Q: What chemical problem does this site pose for a binder?

A: It is a mixed surface. Strands offer backbone polar groups and a few greasy side chains, while nearby loops and strand ends carry charges of both signs. A binder has to satisfy the polar groups without losing a close fit against the greasy ones.

Q: The target is MreC from Streptococcus, a protein that helps rod-shaped bacteria keep their shape; this may be one domain of it. The binder is a nanobody, and both chains are numbered sequentially as shown.
Target, MreC: MSSGSNQALRENMLVTSGGFLVGRVSGVTRSSSHVDLLTCGKLFNLPIKVVDKKRSIYGNLKNFNTDSQLMIASEFNSSDPIEIGTKVYTSGLDGESVSGIVVGKVVTIKESPDKLKREIGIQLFADFSTIDYVDVLGEK
Starting nanobody: QVQLVETGGGLVQPGGSLRLSCTASGFTVRSNNMTWYRQAPGKQRELVAVIVRRSGPPNYTDSVRGRFTISRDNTKNMVYLQMNSLKPEDTAVYYCNVLSSDSWGQGTQVTVSS

Predicted starting complex, target first:
Amino acid sequence: MSSGSNQALRENMLVTSGGFLVGRVSGVTRSSSHVDLLTCGKLFNLPIKVVDKKRSIYGNLKNFNTDSQLMIASEFNSSDPIEIGTKVYTSGLDGESVSGIVVGKVVTIKESPDKLKREIGIQLFADFSTIDYVDVLGEK
Amino acid sequence: QVQLVETGGGLVQPGGSLRLSCTASGFTVRSNNMTWYRQAPGKQRELVAVIVRRSGPPNYTDSVRGRFTISRDNTKNMVYLQMNSLKPEDTAVYYCNVLSSDSWGQGTQVTVSS
């Protein structure tokens, strides 16, 4: 997928549509760029945060589950409570991806009784059926 | 055309129970993540319960966990919300929806008052 920008693109730049995360640049050639959409099924390993009023809980986006139609995140750094409906953003903790990009909201939570194994399902906010324009965002 | 009709609301005393029903048309409940939301006066609509398509356990906000149960009847194309041990703070208009939709029905009013 080509963006509306002819600026030099780099792998791992985040791609948004309507202010919502839709994917990441996965390859750049002389004449084109390739974007992996969140829904493509590939493993993203993108650092994210789940944010309510006074706390952030950090984890990683993994992959889209086609059975549930939810984006899966895991590897959370805390046993602090996570509530359904809570918004999810990119965290930038890899020092490479842009922080603060809206991903979606928590709609499922699976966790062991001790909360050491936690997985969330995220309803993505982006509309992947009608992507007209995208922004490509890199670390400044 | 997607339509969602919520019924079953009413006035109930604290500690009481109500069962909300949602009749869906234009799509199949079986194939979609189905939700209940609520909106109290002066507040934004909030997600209350989710039942994921295919399989998996339902999910609830902490304020209703253990008191509310979301379920579905794929044969009747309906979604339900059983509400037990109702509290005044559960007073709201309740809406069902498909998780990815921005189209809303009229909702059904639940009022919990002593």

A: Structures and outcomes alike are computed here, so however plausible they look, they remain predictions, not measurements. In the starting model, the binder's CDR2 does much of the work. Arg53 hydrogen-bonds to the backbone of target Thr66 and Asp67 and lies against Asp67, Ser68 and Gln69. Asn59 hydrogen-bonds to the backbone of Ile109 and touches Thr108, and Val52 rests on Ser68. From CDR1, Asn33 reaches the backbone of Ser68; from CDR3, Leu99 covers Val107 and Gln123. Framework residues Tyr37, Leu47, Thr61 and Asp62 meet Lys105, Ile84, Gly85 and Glu83.

Q: The starting design is the first baseline. What happens with R53K and N59F, both in CDR2?

A: This candidate is predicted to bind far worse, so the baseline stands. Arg53 held the backbone of Thr66 and Asp67, and Asn59 that of Ile109; the model finds no trustworthy placement for the new side chains. Phenylalanine cannot make Asn59's side-chain hydrogen bond, which may matter, but the pair doesn't show which edit does the harm.

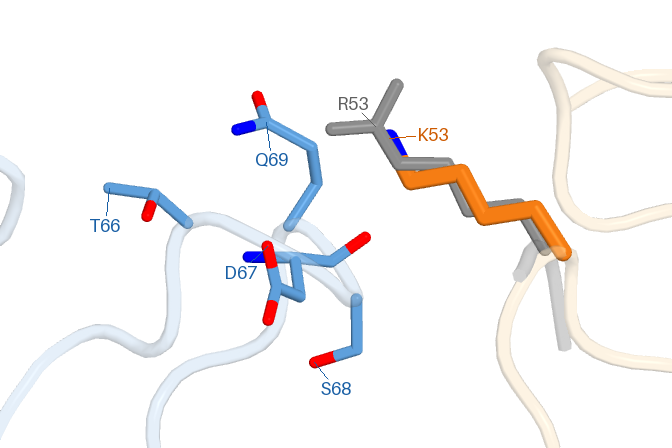
R53K laid onto the earlier pose, near target Thr66, Asp67, Ser68 and Gln69, with the old side chain gray, the new one orange and the target blue. Throughout, dashed lines are the polar contacts of just the one model drawn; the description keeps to bonds found in a majority of the models.

Q: And N59L alone, at that same CDR2 position?

A: It is computed to be strongly unfavorable, and the baseline is unchanged. Asn59 touches Thr108 and hydrogen-bonds to the backbone of Ile109. Leucine has no polar group to replace that bond, a likely reason for the loss, though the candidate's own pose is too uncertain to read.

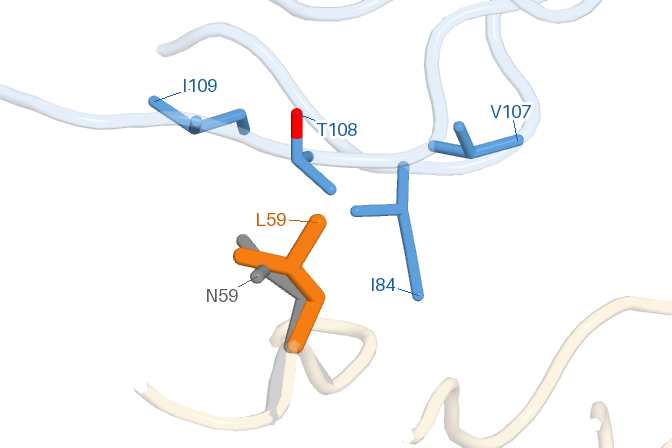
N59L laid onto the earlier pose, near target Ile84, Val107, Thr108 and Ile109.

Q: Next come N33S in CDR1 and S100L in CDR3. How does the pair fare?

A: Far worse than the baseline, by prediction, so neither edit is kept. Asn33 hydrogen-bonds to the backbone of Ser68, while Ser100 only grazes Gln123. Serine is polar but shorter than asparagine and may not reach as well; leucine adds greasy bulk at the other site. With no reliable pose, the two effects can't be separated.

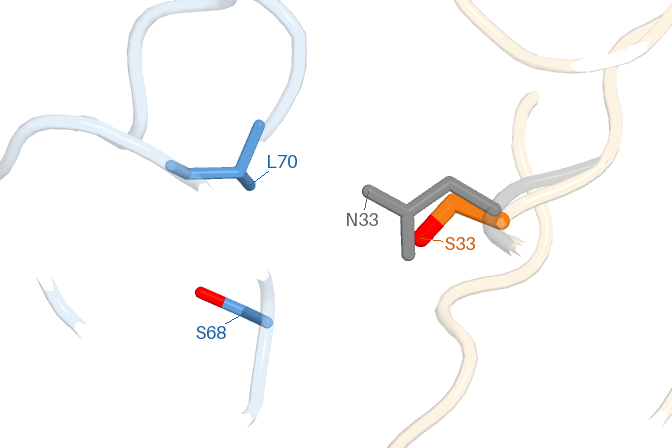
N33S laid onto the earlier pose, near target Ser68 and Leu70.

Q: What about N33F in CDR1 together with R53L in CDR2?

A: The candidate is predicted to bind far worse, and the baseline stays. Both original side chains hydrogen-bond to target backbone: Asn33 at Ser68, Arg53 at Thr66 and Asp67. Neither phenylalanine nor leucine can form such side-chain bonds, which probably contributes, but the model gives no dependable new contacts and no way to divide the blame.

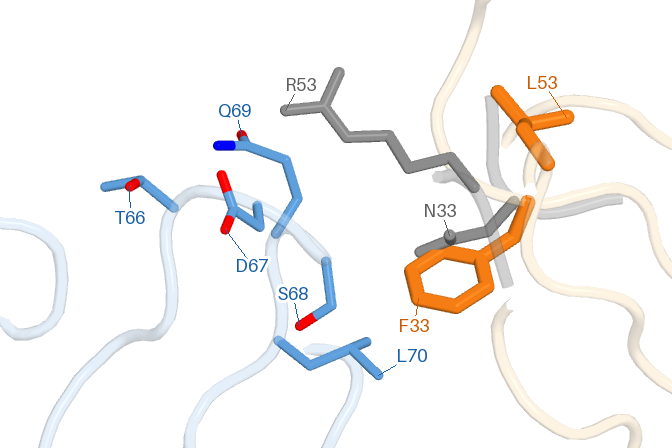
N33F and R53L laid onto the earlier pose, near target Thr66, Asp67, Ser68, Gln69 and Leu70.

Q: V52W puts a large aromatic in the middle of CDR2. Does it help?

A: No, it is computed to be highly unfavorable, and Val52 remains in the baseline. Valine sits compactly against Ser68. Tryptophan is much larger, and the likely trouble is a lack of room for it, although the interface it would form is not confidently modelled.

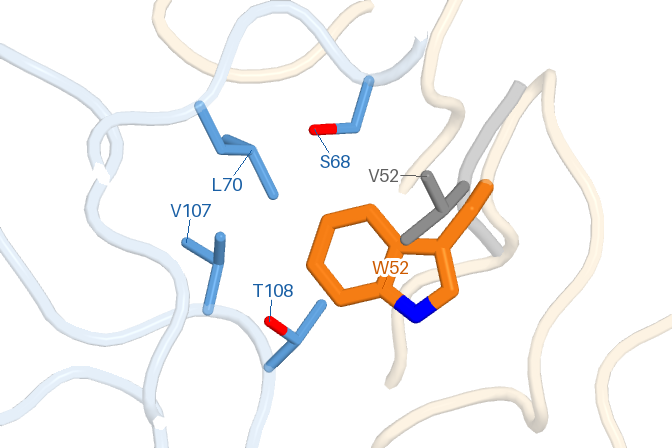
V52W laid onto the earlier pose, near target Ser68, Leu70, Val107 and Thr108.

Q: S100N exchanges one polar CDR3 residue for a larger one. What is its effect?

A: Essentially none: it is predicted to bind about as well as the baseline, which is kept. Ser100 has only marginal contact with Gln123, whereas Asn100 lies against Gln123 and hydrogen-bonds to the backbone of Leu124. The added contacts bring no computed gain, and the model doesn't show why.

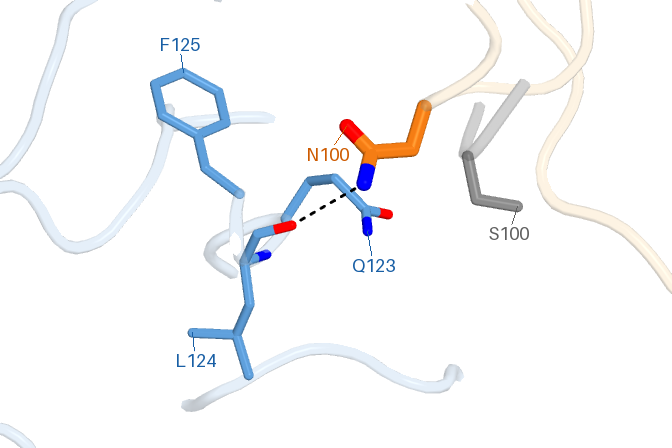
S100N, near target Gln123, Leu124 and Phe125.

Q: Now P58I and N59S, neighbors in CDR2. Where does this candidate land?

A: It is predicted to bind better, and both edits enter the baseline. Ser59 keeps the hydrogen bond to the backbone of Ile109 but gives up Asn59's contact with Thr108. Position 58 has no steady target contact before or after. A small polar residue evidently can serve at 59, but the contacts don't explain the gain, nor which edit supplies it.

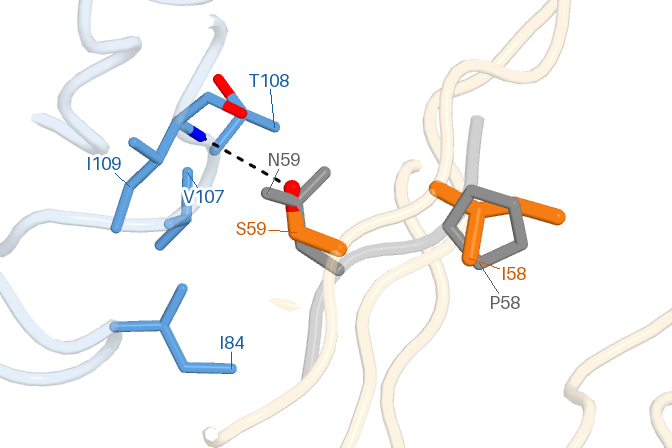
N59S and P58I, near target Ile84, Val107, Thr108 and Ile109.

Q: With those two in place, L99V trims a greasy CDR3 side chain. What follows?

A: A better design, according to the predictions, so Val99 joins the baseline. Like Leu99, it covers Val107 and Gln123, and its backbone now also hydrogen-bonds to Lys105. The smaller side chain may let the loop settle closer there. As the only edit, L99V accounts for this gain.

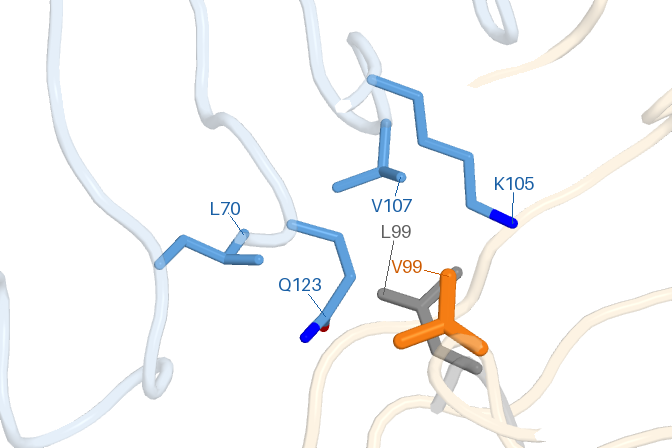
L99V, near target Leu70, Lys105, Val107 and Gln123.

Q: V50I, in CDR2, adds a single carbon. Is that tolerated?

A: It is computed to be far less favorable, and the baseline keeps Val50. That valine lies against target Val107. Since isoleucine is just as greasy and only slightly larger, the inference is that there is little spare space here, but the candidate's pose is not firm enough to confirm it.

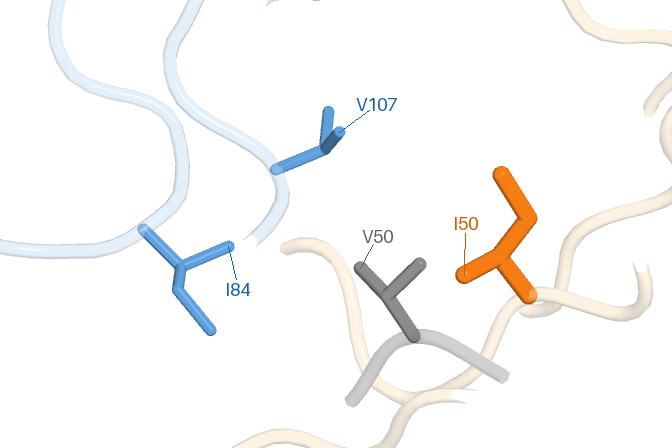
V50I, near target Ile84 and Val107.

Q: Going the other way at that position, how do V50G and V52H do together?

A: Much worse than the baseline, by prediction; both valines stay. Val50 touches Val107 and Val52 touches Ser68. Glycine has no side chain to cover Val107, and histidine is larger and more polar than valine. Either change could plausibly hurt, but no clear pose emerges to tell them apart.

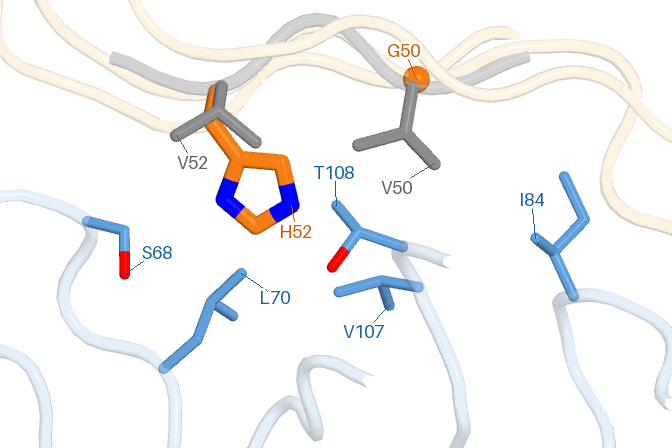
V52H and V50G laid onto the earlier pose, near target Ser68, Leu70, Ile84, Val107 and Thr108.

Q: R30I in CDR1 and P57E in CDR2 change charge at two places. What is the result?

A: The candidate is predicted to bind better, and the baseline takes on both edits. Pro57 has no steady target contact; Glu57 lies against Lys110 and forms a salt bridge with it. Position 30 touches nothing steadily in either version. Opposite charges meeting at Lys110 are the likeliest source of the gain, though R30I is not tested separately.

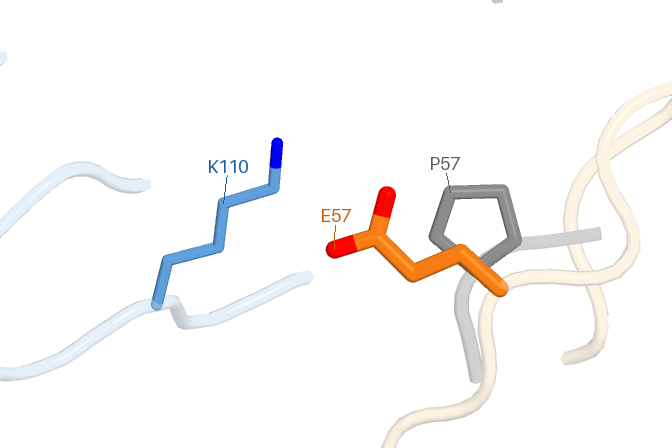
P57E, near target Lys110.

Q: R53I returns to the CDR2 arginine, paired with S100A in CDR3. Does the baseline change?

A: It does not, because the pair is computed to be far worse. Arg53 still hydrogen-bonds to the backbone of Thr66 and Asp67 and rests on Ser68 and Gln69, and Ser100 now sits against Gln123. Isoleucine cannot replace arginine's hydrogen bonds, a probable part of the loss, but S100A may share in it and the new interface is unresolved.

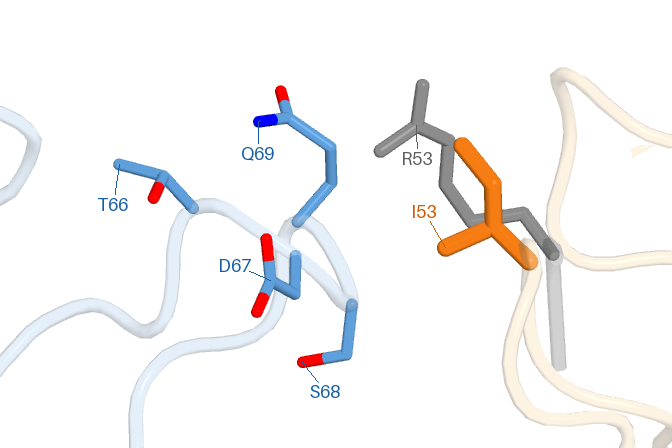
R53I, near target Thr66, Asp67, Ser68 and Gln69.

Q: V50Y brings an aromatic ring to position 50. How is it ranked?

A: Far below the baseline in predicted binding, so Val50 is retained. It makes a compact contact with Val107. Tyrosine is far bulkier, and crowding is the simplest inference, in keeping with V50I, though again no pose can be trusted.

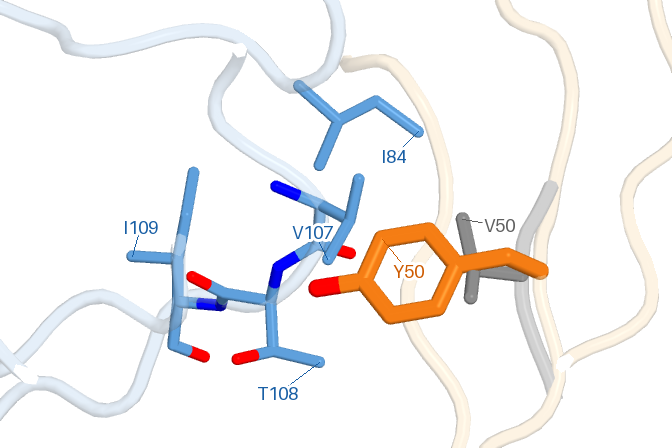
V50Y laid onto the earlier pose, near target Ile84, Val107, Thr108 and Ile109.

Q: What do R54K and S59K do, both in CDR2?

A: Together they are predicted to bind far worse, and neither is carried forward. Arg54 has only slight contact with Asp67, and lysine keeps its positive charge. Ser59 hydrogen-bonds to the backbone of Ile109; a long, charged lysine may fit poorly in its place. That makes S59K the likelier culprit, but the pair leaves it unproven, with no settled pose to consult.

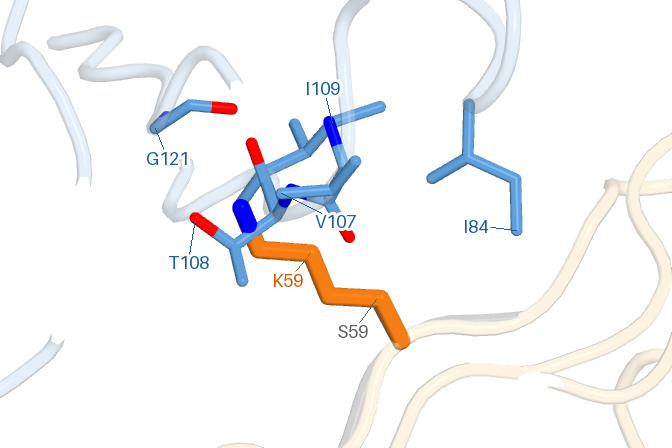
S59K laid onto the earlier pose, near target Ile84, Val107, Thr108, Ile109 and Gly121.

Q: And S59Y in CDR2 with S100L in CDR3?

A: This pair is computed to be very unfavorable, leaving the baseline as it was. Ser59 holds the backbone of Ile109, and Ser100 lies against Gln123. Tyrosine also has a hydroxyl, so bulk is a likelier problem than polarity at 59. Leucine at 100 may add to the harm, and the model offers no confident contacts for either.

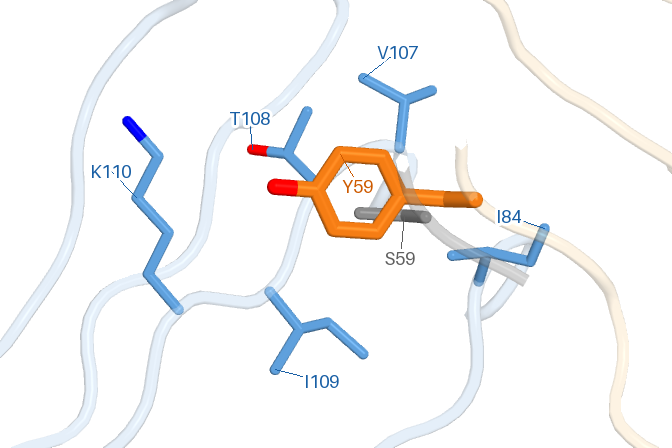
S59Y, near target Ile84, Val107, Thr108, Ile109 and Lys110.

Q: Which design is best overall?

A: It is the baseline carrying R30I, P57E, P58I, N59S and L99V, and it is predicted to bind far better than the starting nanobody, with a confidently modelled interface.
Best design: QVQLVETGGGLVQPGGSLRLSCTASGFTVISNNMTWYRQAPGKQRELVAVIVRRSGEISYTDSVRGRFTISRDNTKNMVYLQMNSLKPEDTAVYYCNVVSSDSWGQGTQVTVSS

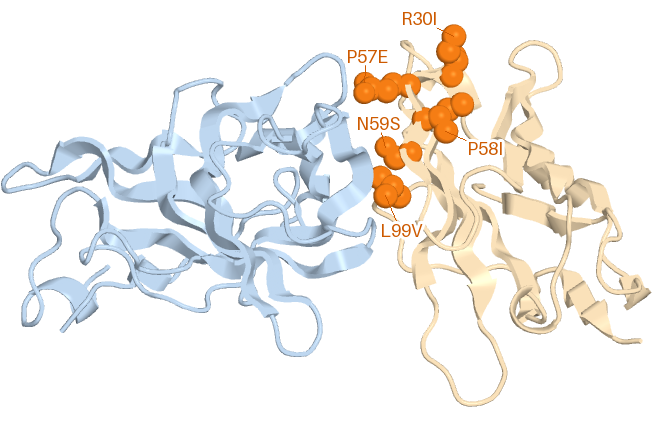
The whole final complex, with the target pale blue, the binder pale orange and the side chains that differ from the start as orange spheres.

Q: So what does this target want from a binder?

A: The predictions favor a compact, polar-aware CDR2. At 50 they favor valine against Val107: isoleucine and tyrosine each fail alone, and glycine fails in a pair. Valine also suits 52, beside Ser68, where tryptophan fails alone and histidine fails alongside V50G.

Position 59 wants a small polar side chain for the backbone of Ile109. Serine appears in a better design, leucine fails alone, and phenylalanine, lysine and tyrosine fail in pairs. Arg53 is best kept for the backbone of Thr66 and Asp67, and Asn33 for that of Ser68, though every replacement tried at either position came with another edit. An acid at 57 is attractive opposite Lys110, with the same caution.

In CDR3, valine at 99 is the clearest single improvement, covering Val107 and Gln123 while its backbone meets Lys105. Position 100 accepts serine or asparagine about equally; leucine and alanine appear there only in failed pairs. Framework Tyr37, Leu47, Thr61 and Asp62 also make contacts, at Lys105, around Ile84 and at Glu83, but they are never varied. Asp62 bonds to Glu83 through its backbone despite their like charges, so more negative charge there seems unwise.

Above all, avoid bulk at 50 and 52, and greasy replacements where a side chain holds the target's backbone. Extra contacts alone are no guarantee, as S100N shows.